Tuning a minibinder against a bacterial oxidoreductase

The target is a deazaflavin-dependent oxidoreductase of the nitroreductase family, from Actinomycetota, or possibly one domain of it. Its site combines helices, strands and loops, with hydrophobic side chains among polar and charged ones. The binder is a helical protein of 94 residues.

Target sequence: MGWNDAVIEQFLEGRARIVDTFDRENLVLLDTTGARTGQRRTSPVACLPDGDRLLVIASKAGADTHPAWFHNLVANPTVHVRRWEGDALAEYDAEAEVLEGDERARAWERVVTWSPGFAEYQTKTDRVIPVVALTPKR

Starting binder: SSPREIINRIIKELEMMVDDAKKQGTSPDMYKKIKKMLKEVKRYRKNGDEDYEEILDKVRQLNIQVLAGNFPPTLNSDDDDDDKKKKKKKKKKQ

Predicted structure:
Amino acid sequence: MGWNDAVIEQFLEGRARIVDTFDRENLVLLDTTGARTGQRRTSPVACLPDGDRLLVIASKAGADTHPAWFHNLVANPTVHVRRWEGDALAEYDAEAEVLEGDERARAWERVVTWSPGFAEYQTKTDRVIPVVALTPKR
Amino acid sequence: SSPREIINRIIKELEMMVDDAKKQGTSPDMYKKIKKMLKEVKRYRKNGDEDYEEILDKVRQLNIQVLAGNFPPTLNSDDDDDDKKKKKKKKKKQ
């Protein structure tokens, strides 16, 4: 069992802390549609609440390429979310929007405040690290 | 859970992260960060050079970065063109 599988398992078991240090409310199980295969792919992804939206960040540790889930949601922006909201596991479809301009800039400032390491990753690449907003389709 | 128990579990989880990163070909920078964190937590367990809350915050910050999708799920993912490009480059040079 790989580390991602262990994170998913702990999340689904309802642990308040994932991998002992991470608040479960800042984790989403993000289901995207594989751009080549059409297959559903589940990724445990850190999220930052932003009003009724969730922010997820395609940083890939400052690599010059985007993570697979980013490519998938660009190809098919309807994604499925599972997230703990208090004691309830919320589950819904969401529309993914890659933020641009001033909206991206404001979101990025919030992201860096939450985890300063994102600013460091941006210094390692000419790629503008995407910030994606997930809006529930309730 | 005691601090010692939490530190031991963190080490176990970091060892799993190193193994997965090695097998799945995560970015060189992320692999180095994970290995560096593992060494730092092991040093803390042995020597107590930093306070407990400081080491937990460092691990938490690493986990945020990993869970921001920096850690690809597999090298065989049909949805990750970067991993396929690395495999293709290897095959061409052989």
């Amino acid at each position: 069992m790989g580390w991602n599988d262990a994170v998913i398992e702990q999340f689904l078991e309802g642990r308040a802390r994932i991998v002992d240090t991470f608040d479960r409310e800042n984790l989403v199980l993000l289901d995207t549609t594989g751009a080549r295969t059409g297959q559903r792919r589940t990724s445990p992804v850190a999220c930052l609440p932003d009003g009724d939206r969730l922010l997820v960040i395609a940083s890939k540790a400052g690599a010059d390429t985007h993570p697979a889930w980013f490519h998938n949601l660009v190809a098919n922006p309807t994604v499925h979310v599972r997230r703990w909201e208090g004691d309830a596991l919320a589950e819904y479809d969401a529309e993914a929007e890659v933020l641009e301009g001033d909206e991206r800039a404001r979101a990025w400032e919030r992201v860096v405040t939450w985890s300063p390491g994102f600013a460091e990753y941006q210094t390692k690449t000419d790629r503008v690290i995407p910030v994606v907003a997930l809006t529930p389709k309730r | 859970s005691s601090p010692r128990e939490i530190i031991n579990r963190i080490i176990k989880e970091l060892e799993m992260m190193v193994d997965d990163a090695k097998k799945q070909g995560t970015s060189p920078d992320m692999y180095k960060k994970i290995k560096k964190m593992l060494k730092e937590v092991k040093r803390y367990r042995k020597n107590g050079d930093e306070d407990y809350e400081e080491i937990l915050d460092k691990v938490r910050q690493l986990n945020i970065q990993v869970l921001a999708g920096n850690f690809p799920p597999t090298l065989n993912s049909d949805d990750d063109d970067d991993d396929k490009k690395k495999k293709k480059k290897k095959k061409k040079k052989q």

All structures and binding effects here come from computation, and none was measured. Each step tests a mutation against the parent sequence, the best design up to that point.

What does D to L at position 20 do? This aspartate in the binder's first helix touches target G2 and hydrogen bonds to the backbone of W3. The variant ranks far worse, so the parent stays. No reliable binding pose emerges. Leucine cannot accept that hydrogen bond, which may help anchor the helix.

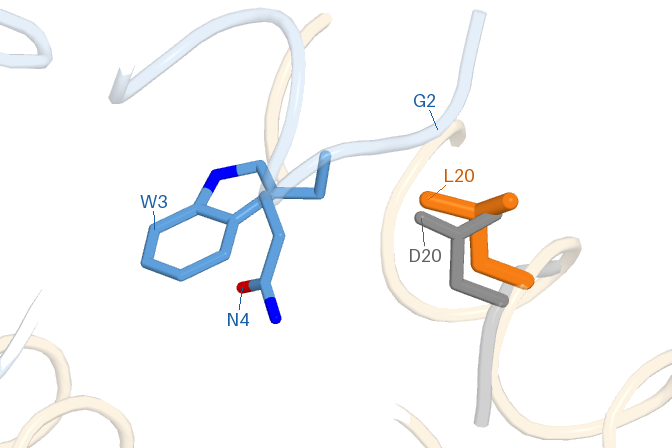
D to L at position 20, laid onto the earlier pose near target G2, W3 and N4, with the old side chain gray, the new one orange and target residues blue. The close-ups each come from a single predicted structure, whose polar contacts are dashed; the description keeps to bonds found in a majority of the models.

How about E to H at position 13? This glutamate rests against target V19, close to the like-charged target D20. The mutation is predicted to improve binding greatly and joins the parent sequence. The pose shifts, and histidine keeps the V19 contact while hydrogen bonding to target D20. Relief of charge repulsion is a likely reason.

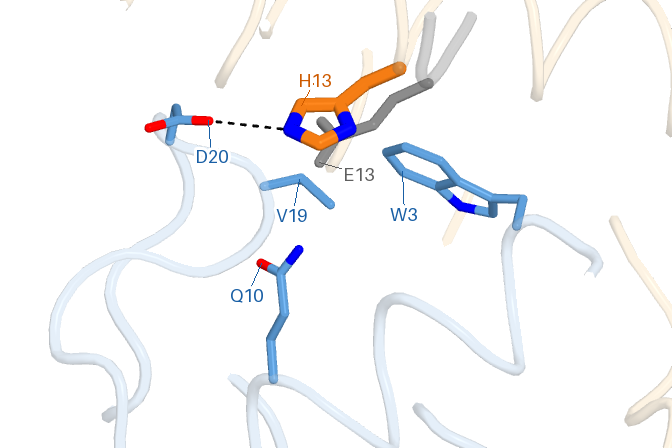
E to H at position 13, with target W3, Q10, V19 and D20.

What follows from N to G at position 70, a loop residue touching target K60? The ranking hardly moves, and the parent is kept. Glycine only grazes target W69, suggesting that the asparagine side chain contributes little.

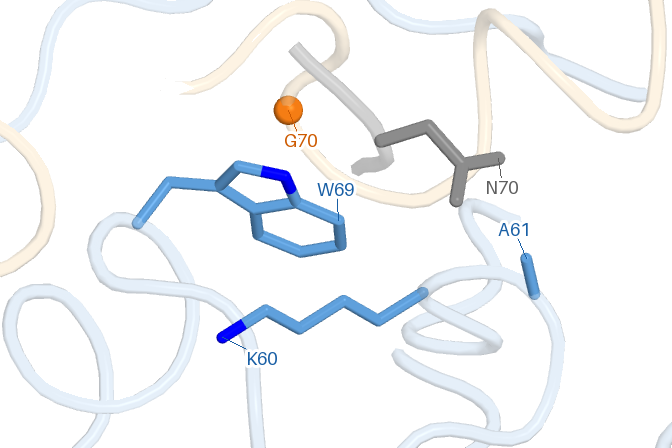
N to G at position 70, with target K60, A61 and W69.

What about K to E at position 85, in the fourth helix, where lysine has no lasting contact with the target? The prediction is about level, so the parent stands. Glutamate finds no steady partner either, which probably explains why reversing the charge matters so little.

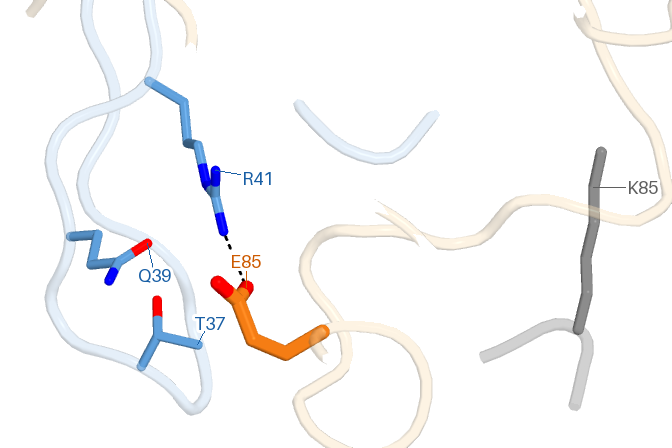
K to E at position 85, with the old binder laid onto the new pose near target T37, Q39 and R41.

How does N to L at position 63 fare? This third-helix asparagine touches target W3 and hydrogen bonds to T21. Leucine is expected to enhance affinity and is carried forward. It nestles against target W3, V19 and F22, a hydrophobic patch that plausibly repays the lost hydrogen bond. Binder H13 also changes hydrogen-bond partners, from target D20 to W3 and Q10.

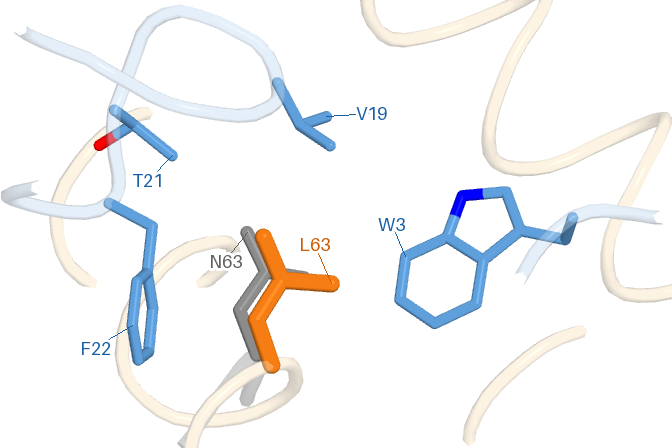
N to L at position 63, with target W3, V19, T21 and F22.

What happens with M to F at position 30, where the second helix meets target A61? It comes out behind in the prediction and is dropped. The ring keeps A61 and reaches target Y121, yet the added contact brings no net benefit. Flexible methionine may fit here more easily than a rigid ring.

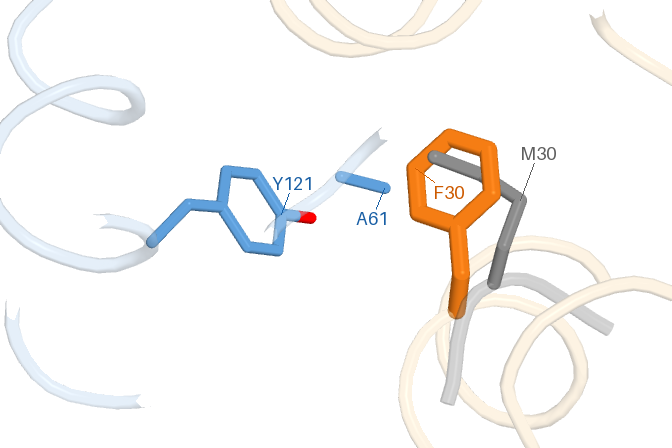
M to F at position 30, with target A61 and Y121.

What is the effect of K to A at position 33? This second-helix lysine forms a salt bridge with target E120, and both touches and hydrogen bonds to Y121. Predicted binding is about unchanged, and the parent remains. Alanine merely brushes Y121, and the bridge from binder D29 to target K124 also disappears. Perhaps these charge pairs gain little over their interactions with water.

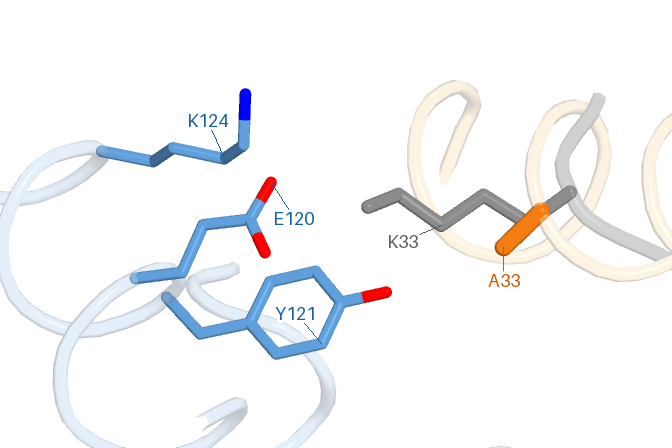
K to A at position 33, with target E120, Y121 and K124.

What comes of N to Q at position 70, where asparagine now lies against target P67 and A68? The variant ranks alongside the parent and is not adopted. The longer amide keeps P67 and hydrogen bonds to the backbone of target A68, apparently to little effect.

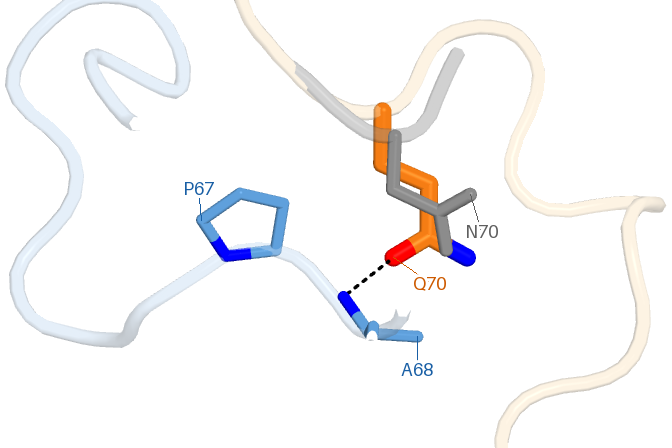
N to Q at position 70, with target P67 and A68.

And N to D at position 70, starting from those same contacts? The prediction again shows no real difference, leaving the parent in place. Aspartate forms a salt bridge with target K60 and a hydrogen bond to the backbone of target A68. With glycine, glutamine and aspartate all tolerated, this side chain seems to matter little.

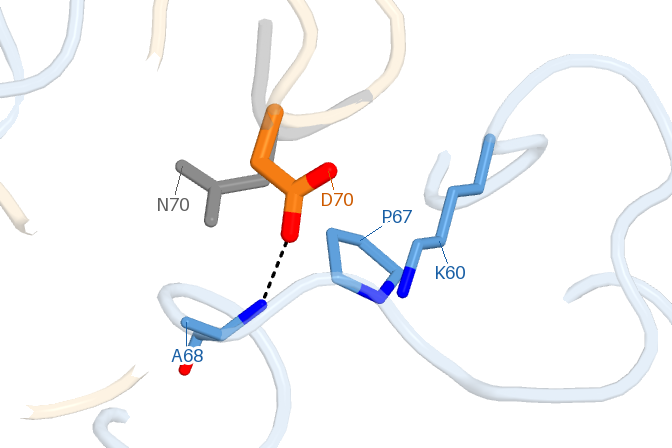
N to D at position 70, with target K60, P67 and A68.

What does G to W at position 69 bring? The backbone of this loop glycine hydrogen bonds to target W69. The mutation is expected to reduce affinity and is set aside. The new ring lies against target K60 and A61, and the backbone bond is gone. The loop may need glycine's small size or its freedom to bend.

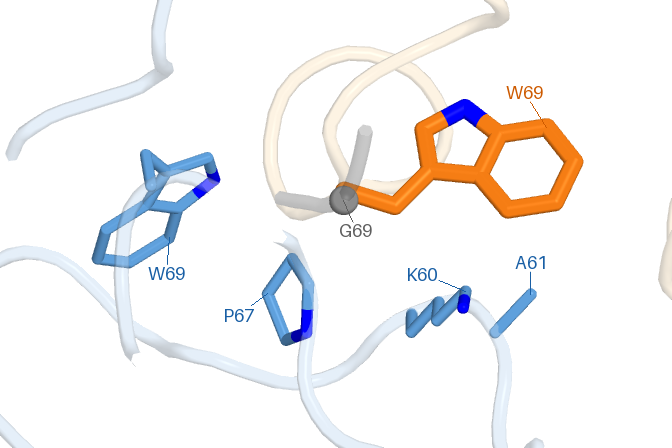
G to W at position 69, with target K60, A61, P67 and W69.

How about I to F at position 64? This third-helix isoleucine sits among target F22, W114, S115 and F118. Phenylalanine ranks far worse, so isoleucine stays. The ring keeps those partners and adds target A46, but neighboring binder Q65 loses touch with target G117 and F118. The pocket is probably too snug for the larger group.

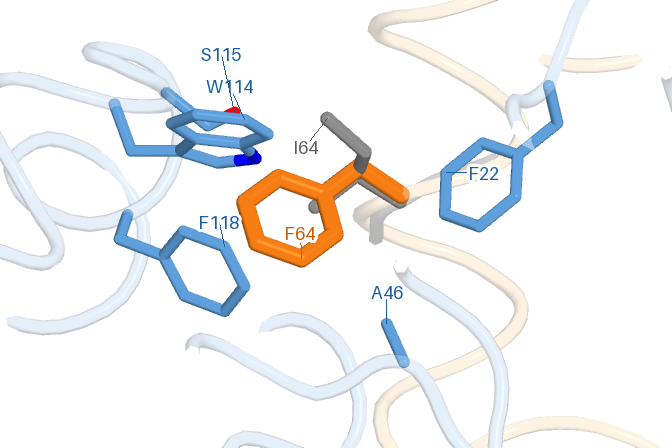
I to F at position 64, with target F22, A46, W114, S115 and F118.

What about Q to R at position 61, a third-helix residue that hydrogen bonds to target S115? The variant comes out roughly even in the prediction, and the parent is retained. Arginine makes no consistent contact, so the glutamine's bond appears dispensable.

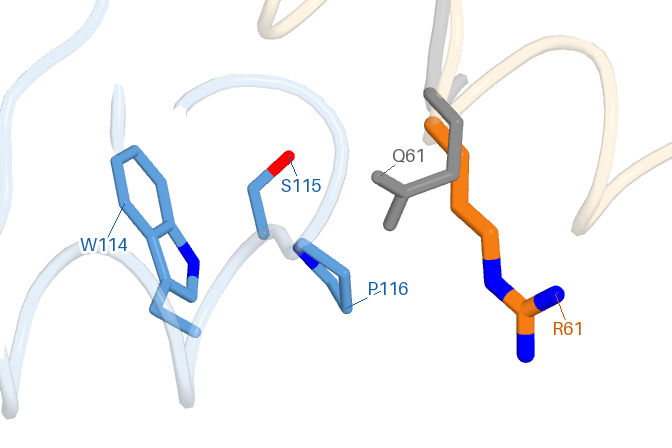
Q to R at position 61, with target W114, S115 and P116.

How does M to Y at position 30 compare, given methionine's contact with target A61? It is predicted to impair binding and is not kept. Tyrosine still touches A61, so the contacts offer no clear explanation. Together with phenylalanine, it suggests that aromatic rings suit this spot poorly.

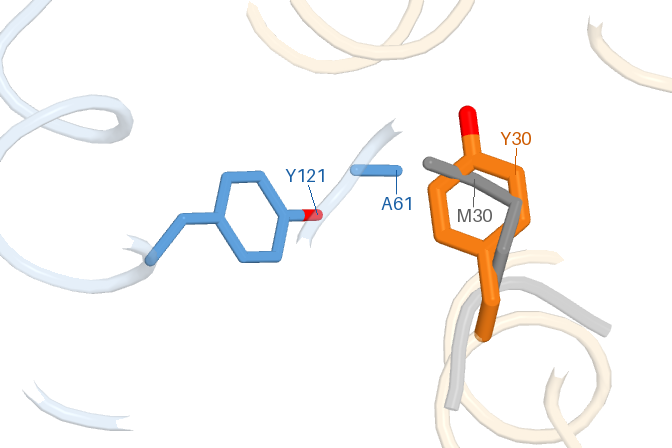
M to Y at position 30, with target A61 and Y121.

What happens with L to Y at position 63, where leucine meets target W3, V19 and F22? The two rank about equally, and leucine stays. Tyrosine covers the same patch, adds target T21 and hydrogen bonds to the backbone of V19. Binder H13, however, leaves target W3 for target D20, so gains and losses may cancel.

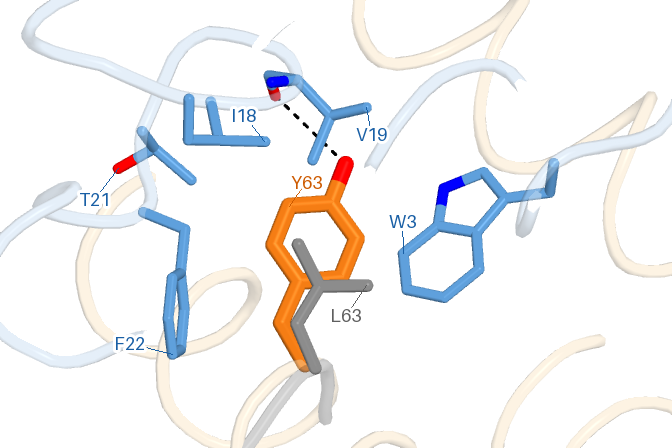
L to Y at position 63, with target W3, I18, V19, T21 and F22.

What does P to E at position 72 do, where a loop proline just skims target N4? Expected affinity changes little, and the parent carries on. Glutamate makes a backbone hydrogen bond to N4 and a salt bridge with target R41. Binder D78 loses its own bridge to R41, so this may be just an exchange of partners.

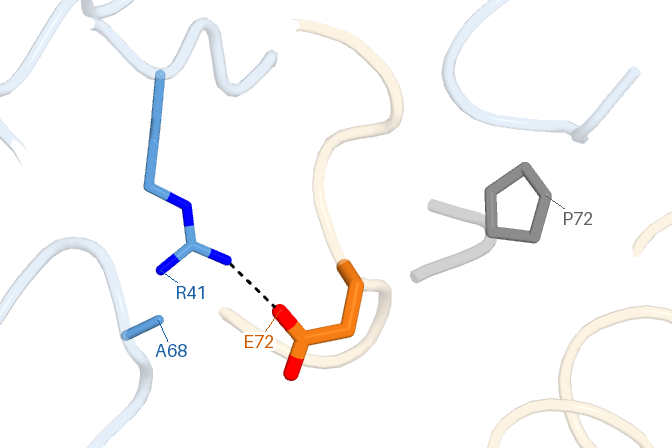
P to E at position 72, with the old binder laid onto the new pose near target R41 and A68.

What follows from L to I at position 67? This third-helix leucine contacts target W3, F22, L27, P44 and A46, and shares a backbone hydrogen bond with A46. The variant falls far behind in the prediction and is discarded. Isoleucine gains target V45 but loses W3, P44 and the backbone bond, while binder A68 loses its backbone bonds to target S59 and K60. Branching closer to the main chain likely pushes this segment out of place.

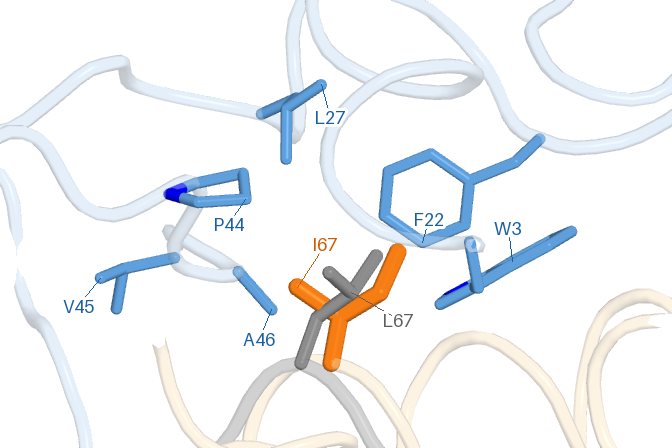
L to I at position 67, with target W3, F22, L27, P44, V45 and A46.

The best design carries E to H at position 13 and N to L at position 63. It ranks far better than the start, with a confidently predicted interface.

Final binder: SSPREIINRIIKHLEMMVDDAKKQGTSPDMYKKIKKMLKEVKRYRKNGDEDYEEILDKVRQLLIQVLAGNFPPTLNSDDDDDDKKKKKKKKKKQ

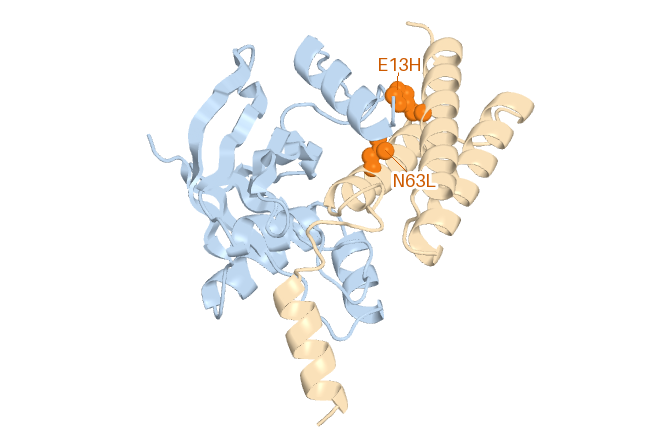
The final complex, with the target pale blue, the binder pale orange and the side chains changed at positions 13 and 63 as orange spheres.

The predictions favor a closely fitted hydrophobic core on the binder's third helix. Position 67 wants leucine near target W3, F22 and A46, and position 64 prefers isoleucine to phenylalanine beside target W114 and F118. At position 63, leucine or tyrosine can cover target W3, V19 and F22. On the first helix, they favor histidine over glutamate at 13, near the acidic target D20, and aspartate at 20 to meet the backbone of target W3.

The changes to avoid are aromatic rings at binder positions 30 and 64, tryptophan for the glycine at 69, leucine at 20 and isoleucine at 67. Positions 33, 61, 70, 72 and 85 tolerate the substitutions tried, and new polar contacts from the binder's loop bring no clear predicted gain.